Minibinder design against a Pseudoxanthomonas YwqK family antitoxin

The target was the YwqK family antitoxin of a Pseudoxanthomonas toxin-antitoxin system, possibly a single domain of it.

Target sequence: MVWQRFAISMEEVDANTGARESKFPSGELESRGNFIDGRQVGKHQRWHRNGRLFSEIEYKDGVMDGVIREWDESGQMTLCANLCSGEFHGKYRTWWNSGSLKEDGEFRMGKRVGKYVWYKSDGSVWRELDFPVDTSE

Starting binder: DDDEPLSPAERELVERIFRIMEANGANTDELEDALSEGSSAALVAVLARMRVAMANLPSEVFYEAKELLDELEEEIRRRR

A model of the two together, with the target as the first chain:
């Protein structure tokens, strides 16, 4: 009596793998990005209805990992930051829609470290704090 | 000055954001903790993490939540 360990594996077209797009109900491109097995990979982009870029987010295995950028409808950048494993990690900078700086600082695994500044929309400082950078105890 | 209570306008914006997040299954624990403290400083501290929590919202909801968050941030800073 012999049985075969014959695994015939068909190359399946995986509906959850590949490039995907979405559109607003009015037909404009809304989002674009790649998936592997239903999980986001690489750069994912979203657009405003006016066709200008709204956001770019880097993903690794379904988790935000890398750079995040956001823009308002006029094309002004409103966020540029870094993520590691879904947490802010590295430089963190945001802007008001006027283009003036809104926040400027750094995160380490989701927590603020070092000098961190919040600004008012007129460009003056609202708050500045110095967060501990704990490397060893 | 750094521990000012939330104004009625700020509270209204926060409640709208909270309802959106809760209705869409986003984690609201840190926002609830900040609201329990009831100060602008506590709220400001959690706003960056809320952006991460919002990244997976459906696009139409995401746009609304982002606009509300921007209004909240401006309102908080205006009161000074």
């Amino acid at each position: 009596m012999v049985w075969q360990r014959f695994a015939i594996s068909m190359e399946e077209v995986d509906a959850n793998t590949g490039a995907r797009e979405s559109k607003f109900p009015s037909g404009e491109l809304e989002s674009r990005g790649n998936f592997i097995d239903g999980r986001q990979v690489g750069k994912h982009q979203r657009w405003h209805r006016n066709g200008r870029l709204f956001s770019e987010i880097e993903y690794k295995d379904g988790v935000m990992d890398g750079v995040i950028r956001e823009w308002d409808e006029s094309g002004q950048m409103t966020l540029c930051a870094n993520l590691c494993s879904g947490e802010f990690h590295g430089k963190y900078r945001t802007w008001w829609n006027s283009g003036s700086l809104k926040e400027d600082g750094e995160f380490r695994m989701g927590k603020r470290v070092g000098k961190y500044v919040w600004y008012k929309s007129d460009g003056s400082v609202w708050r500045e704090l110095d967060f501990p950078v704990d490397t060893s105890e | 000055d750094d521990d000012e209570p939330l104004s009625p306008a700020e509270r209204e914006l926060v409640e709208r954001i909270f309802r959106i997040m809760e209705a869409n299954g986003a984690n609201t624990d840190e926002l609830e903790d900040a609201l329990s403290e009831g100060s602008s400083a506590a709220l400001v501290a959690v706003l960056a993490r809320m952006r991460v929590a919002m990244a997976n919202l459906p696009s139409e909801v995401f746009y609304e939540a982002k606009e509300l968050l921007d209004e909240l941030e401006e309102e908080i800073r205006r009161r000074r």

All structures and binding effects here were predicted by a model, and experiments might show something different.

Round 1. The mutation A48L, in helix 3, had a strongly negative predicted effect. In the parent, the best design so far, Ala48 sat against the target's Phe88, Tyr92 and Phe107. With leucine there, the binder could not be placed reliably on the target. The likely reason was that these aromatic rings left room for a methyl group and little more.

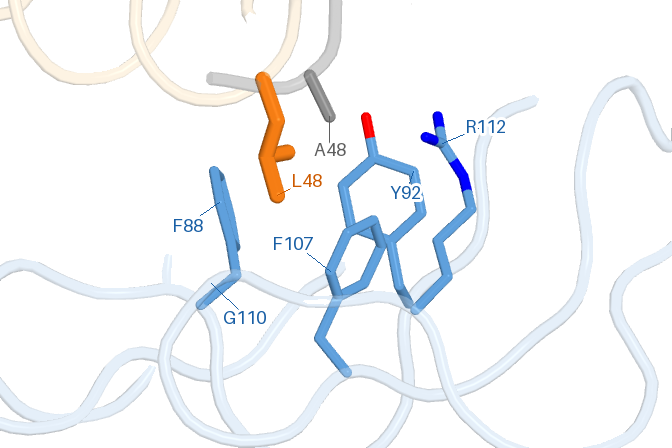
A48L beside target Phe88, Tyr92 and Phe107, with the old side chain in gray, the new one in orange and target residues in blue. In every panel, a dashed line is a polar contact in that particular model; only those that persist from model to model count as bonds in the text.

Round 2. A48R gave a far poorer predicted binder than the parent. No dependable model of the complex emerged, so the arginine's contacts were unknown. A long, charged side chain probably suited the aromatic patch around the binder's Ala48 poorly, needing both more space and access to water.

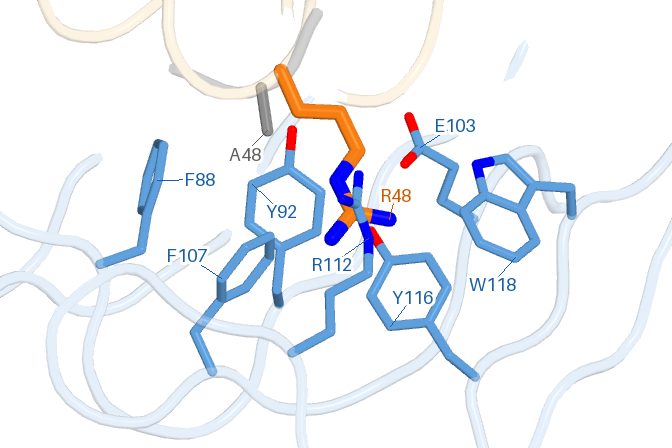
A48R laid onto the parent's pose, among target Phe88, Tyr92, Phe107 and Arg112.

Round 3. K66M, in helix 4, left predicted binding essentially unchanged and was not kept. The binder's Lys66 had rested against target Phe54 and Glu70, forming a salt bridge with the latter. Methionine retained only the Phe54 contact. Elsewhere, binder Asn56 gained a hydrogen bond to target Gln40, and binder Ala48 lost touch with target Phe107. The salt bridge appeared dispensable, or at least easily offset.

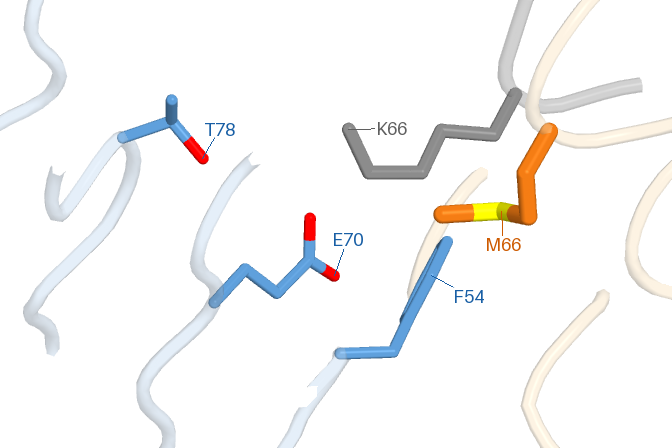
K66M with target Phe54, Glu70 and Thr78.

Round 4. F62D and E73R were made together in helix 4, and the predicted effect was strongly negative. The parent's Phe62 lay against target Arg46 and Phe54, while its Glu73 formed a salt bridge with target Lys102. The variant had no credible bound arrangement. Trading a ring for a small acid could have removed useful packing, and arginine could have repelled Lys102, but the round did not separate the two.

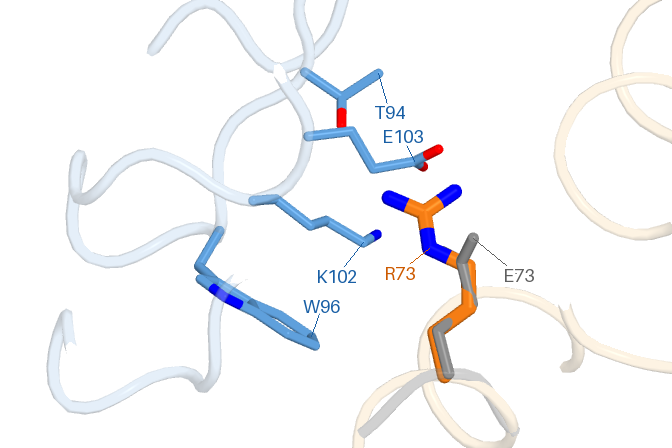
E73R laid onto the parent's pose, near target Trp96, Lys102 and Glu103.

Round 5. With E74A, the design became a poorer predicted binder. Glu74, in helix 4, had leaned on target Trp96, whereas alanine made no lasting contact. Packing of binder Val44 on target Trp126 and of binder Lys66 on target Glu70 also disappeared. Alanine was probably too small to reach this part of the target.

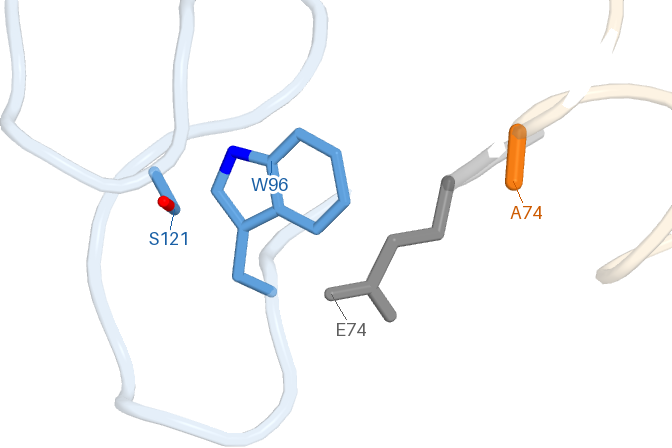
E74A with target Trp96 and Ser121.

Round 6. The predicted effect of E73A was large and negative. The binder's Glu73 had lain along target Lys102 and paired with its charge, despite the like charge of target Glu103 nearby. With alanine, the binding geometry became uncertain. This single mutation suggested that the attraction to the lysine far outweighed any repulsion from the neighbouring acid.

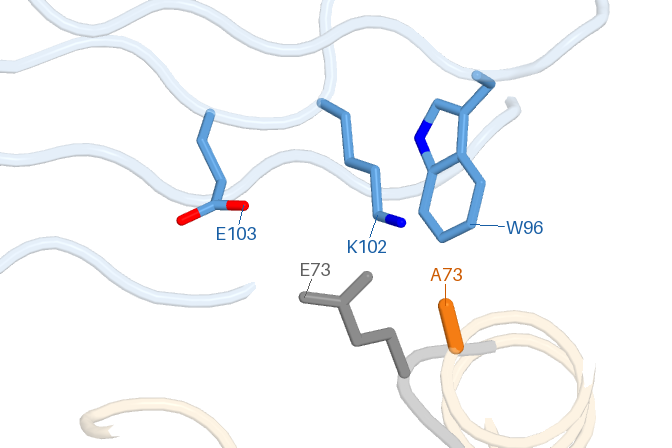
E73A with target Trp96, Lys102 and Glu103.

Round 7. V52I and R80L together made no appreciable difference to predicted binding, and the parent stayed. In helix 3, Val52 had touched target Met64 and Phe88; isoleucine kept Phe88 and exchanged Met64 for Leu83. At the binder's C terminus, leucine rested on target Trp126 as arginine had. A few packing contacts elsewhere were lost. Both sites seemed to accept these hydrophobic replacements, although opposing effects could have cancelled.

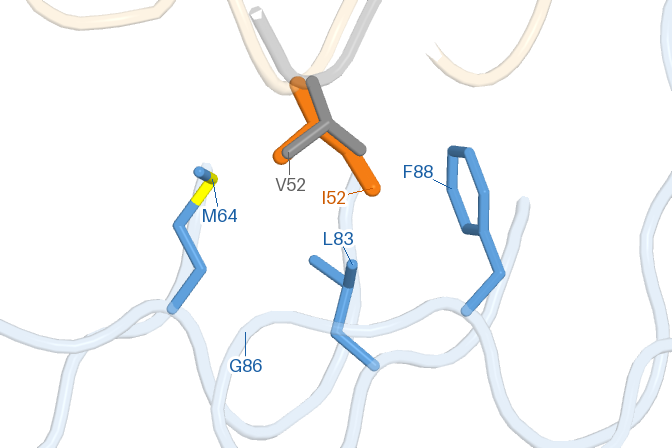
V52I with target Met64, Leu83 and Phe88.

Round 8. Combining R49E with E60L produced a poorer predicted binder. The binder's Arg49, in helix 3, had formed a salt bridge with target Glu87, and the new glutamate paired with target Arg112 instead. In helix 4, Glu60 had only grazed target Glu30, while leucine settled against target Phe24. Among other shifts, binder Ala48 lost contact with target Phe107. Since both new side chains found partners, the contacts did not clearly explain the decline.

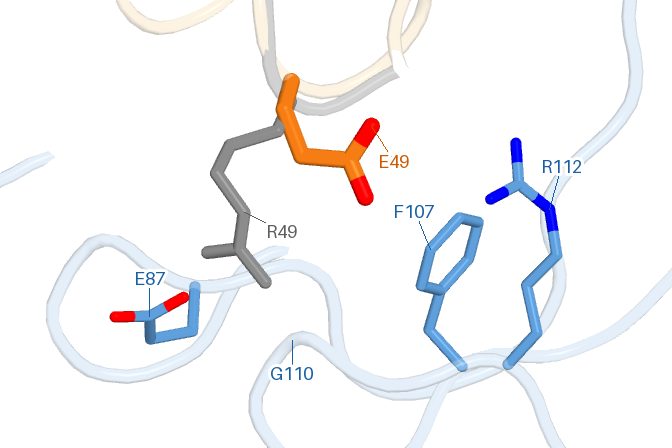
R49E with target Glu87, Phe107 and Arg112.

Round 9. E73V had a sharply negative predicted effect, leaving the binder without a well-defined position on the target. Valine could not replace the salt bridge from binder Glu73 to target Lys102. Its branched shape is also unfavourable in helices, but helix-friendly alanine had fared badly too, so the lost carboxylate was the likelier cause.

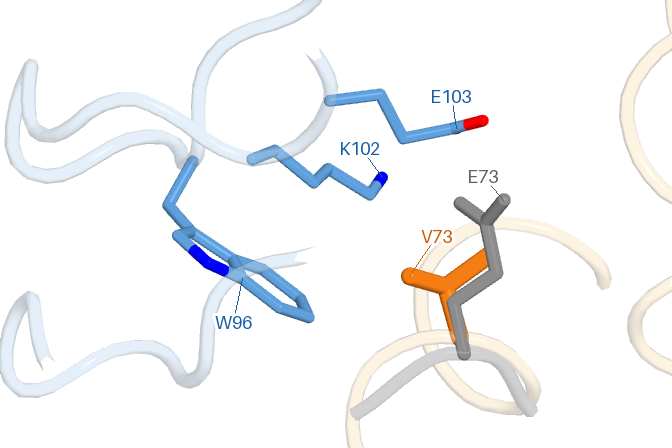
E73V laid onto the parent's pose, beside target Trp96, Lys102 and Glu103.

Round 10. The variant carrying S59D and F62N was a much poorer predicted binder, and its complex could not be modelled with confidence. Early in helix 4, the parent's Ser59 had hydrogen-bonded to target Glu30, which an aspartate might have repelled. Asparagine removed the ring that had met target Arg46 and Phe54. As in round 4, the binder's Phe62 was not changed alone, so its share of the loss was unknown.

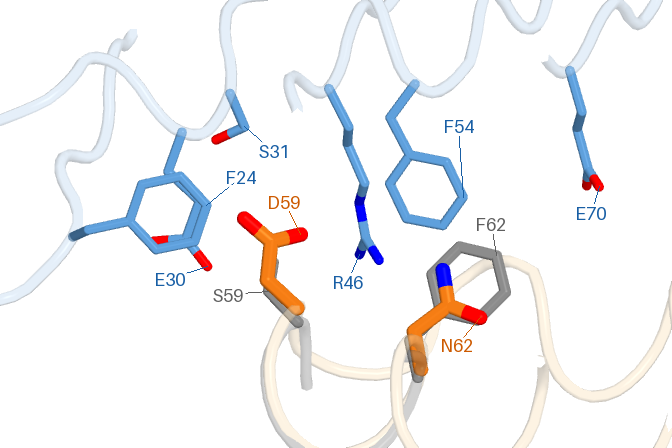
S59D and F62N laid onto the parent's pose, with target Phe24, Glu30, Arg46 and Phe54.

Round 11. For E73F, the predicted effect was strongly negative. A ring at this binder position might in principle have packed against target Trp96 or the hydrocarbon stem of Lys102, but no reliable complex was obtained. Added hydrophobic surface apparently could not stand in for the glutamate's charge pairing.

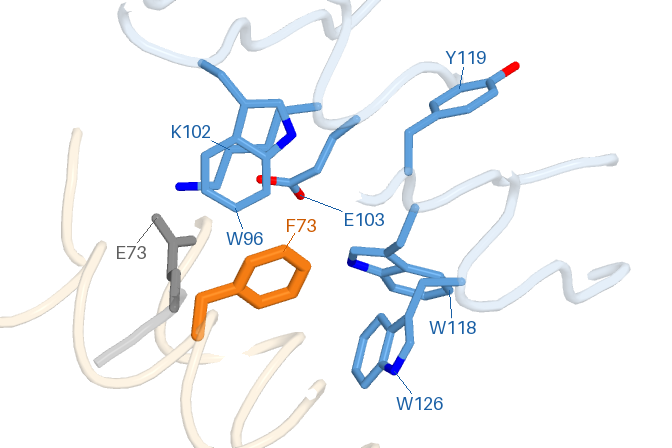
E73F with target Trp96, Lys102, Trp118 and Trp126.

Round 12. E73Y made a far poorer predicted binder, again with no trustworthy placement. Tyrosine offered a hydroxyl capable of hydrogen bonding, but it was bulky and neutral. The result fitted the view that target Lys102 called for a negative charge at this binder position.

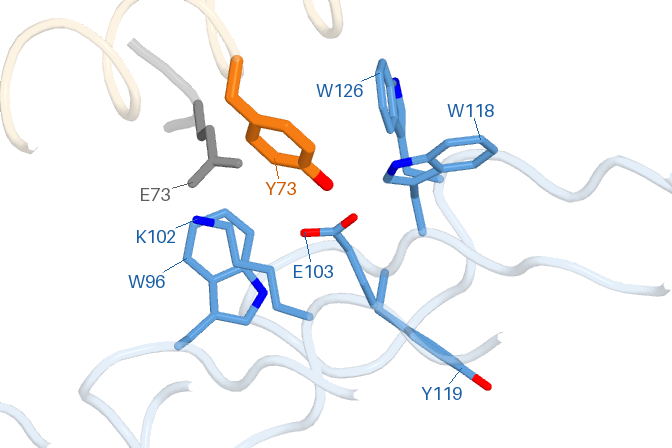
E73Y with target Trp96, Lys102, Glu103 and Tyr119.

Round 13. S59Y had a positive predicted effect, and the variant became the parent. Where serine had hydrogen-bonded to target Glu30, tyrosine nestled against target Phe24, His48 and Phe54 and hydrogen-bonded to His48 and the target's own Glu73. In exchange, binder Phe62 lost its packing on target Arg46, and binder Tyr63 and Lys66 lost theirs on Phe54. The tyrosine probably filled an aromatic site that serine was too small to use, while also satisfying its polar edge.

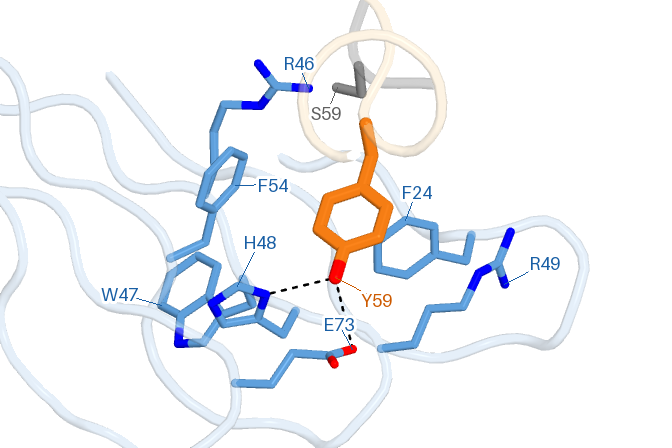
S59Y with target Phe24, His48, Phe54 and Glu73.

Round 14. Y59Q yielded a poorer predicted binder than the new parent, so the tyrosine stayed. Glutamine still touched target Phe24 and Phe54 and hydrogen-bonded to the backbone of target Trp47, but it lost the contacts with target His48 and Glu73. Binder Tyr63 picked up a hydrogen bond to His48. A flexible amide seemed an incomplete substitute for a flat ring with a hydroxyl at its tip.

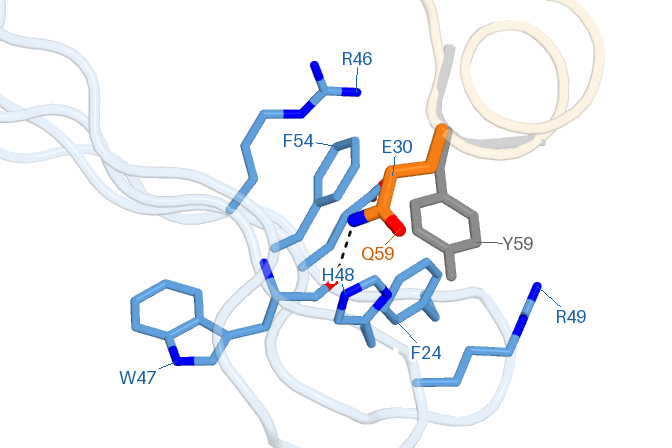
Y59Q with target Phe24, Trp47, His48 and Phe54.

Round 15. E73M was paired with I76L, and the predicted effect was heavily negative. In this parent's helix 4, Glu73 lay against target Trp96 as well as pairing with Lys102, and Ile76 touched target Trp126. The variant's contacts could not be established. Earlier rounds pointed to the missing glutamate, though a contribution from the more conservative I76L could not be excluded.

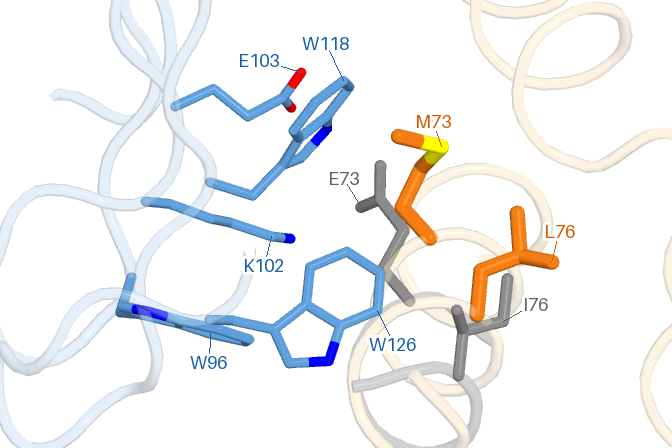
E73M and I76L with target Trp96, Lys102 and Trp126.

Round 16. Together, A48I and E73V gave a much poorer predicted binder with no convincing bound structure. Isoleucine added bulk where binder Ala48 had met target Phe88, Tyr92 and Phe107, and valine removed the acid facing target Lys102. Given the single mutations at these positions, either change might have been enough.

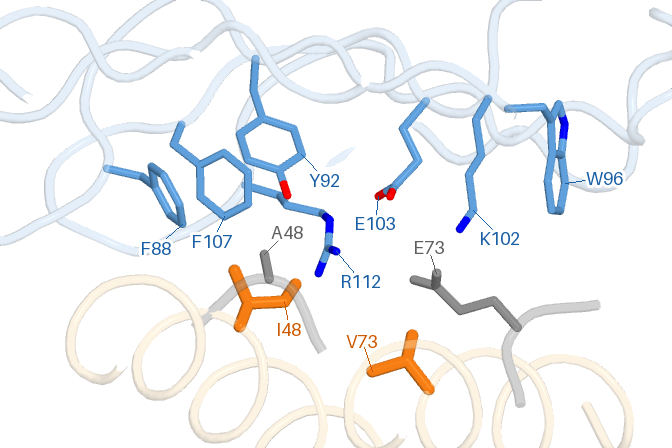
A48I and E73V with target Phe88, Tyr92, Trp96, Lys102 and Phe107.

Round 17. L47F and E74D produced a better predicted binder, and both were carried forward. Position 47, in helix 3, made no persistent target contact as either residue. Binder Asp74 kept the packing on target Trp96 and the hydrogen bond to target Ser121 that Glu74 made in this parent. Binder Arg77 gained a hydrogen bond to the backbone of target Lys102 but lost contact with Lys120, and binder Arg51 lost its salt bridge to target Glu70. These shifts did not clearly explain the gain, and neither mutation could be credited alone.

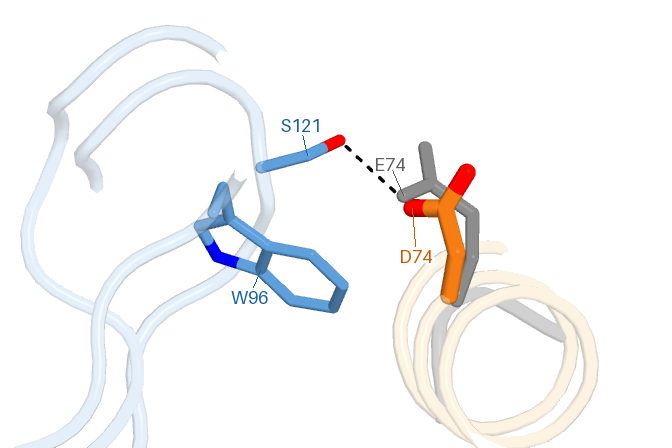
E74D with target Trp96 and Ser121.

Round 18. The predicted effect of Y63L, in helix 4, was positive, and the mutation was kept. The parent's Tyr63 only brushed target Glu73, and leucine made similarly slight contact with target His48. New packing appeared elsewhere, with binder Arg51, Tyr59 and Phe62 meeting target Thr94, Arg49 and Glu70, respectively. The smaller side chain may have helped indirectly, by letting other residues settle against the target.

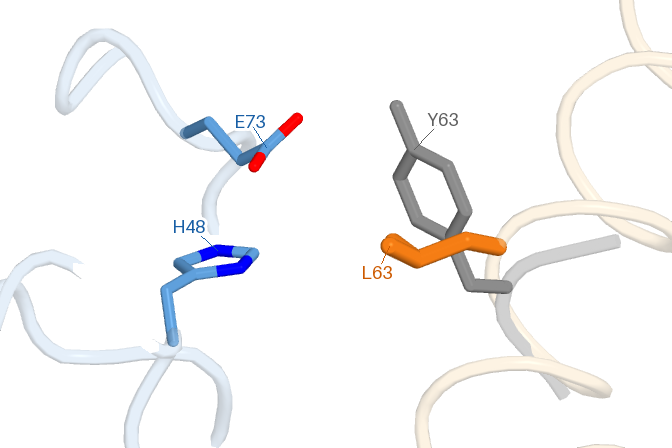
Y63L with target His48 and Glu73.

The best design overall came from round 18 and carried L47F, S59Y, Y63L and E74D. It was a far better predicted binder than the starting design, with a confidently modelled interface.

Final binder: DDDEPLSPAERELVERIFRIMEANGANTDELEDALSEGSSAALVAVFARMRVAMANLPYEVFLEAKELLDELEDEIRRRR

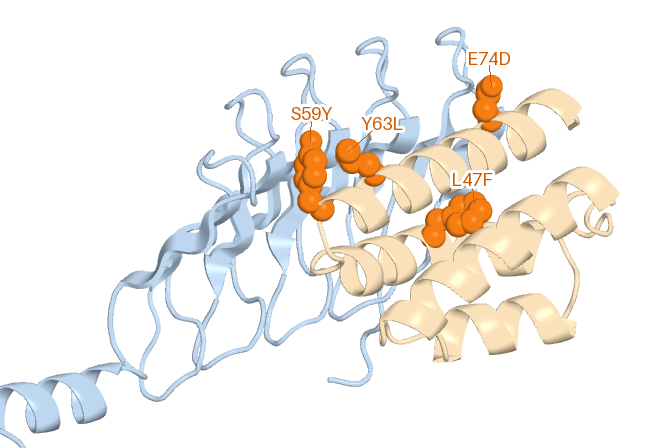
The whole final complex, with the target in pale blue, the binder in pale orange and side chains that differ from the start as orange spheres.

The predictions favored an interface carried by binder helices 3 and 4, with the clearest preferences at three positions. Position 48 was best as alanine, against target Phe88, Tyr92 and Phe107. Position 59 was best as tyrosine, combining aromatic packing on target Phe24 and Phe54 with a hydrogen bond to His48. Position 73 was best as glutamate, which joined binder Asp70 in pairing with target Lys102.

Around these, the predictions favored an acidic residue at binder position 74, beside target Trp96 and Ser121, and leucine over tyrosine at 63 once Tyr59 was present. Binder positions 52, 66 and 80 appeared to tolerate the hydrophobic replacements tried. The binder's Val44, Ile76 and Arg77 covered target Trp126, with Arg77 also pairing with target Glu103, although none was tested alone.

The predictions argued most strongly against enlarging the binder's Ala48 or replacing its Glu73 with a neutral side chain, whether small, branched or aromatic. They also disfavored glutamine at 59 and alanine at 74. Small polar residues in place of binder Phe62, arginine at 73, and R49E with E60L looked worth avoiding too, though that evidence came only from paired mutations.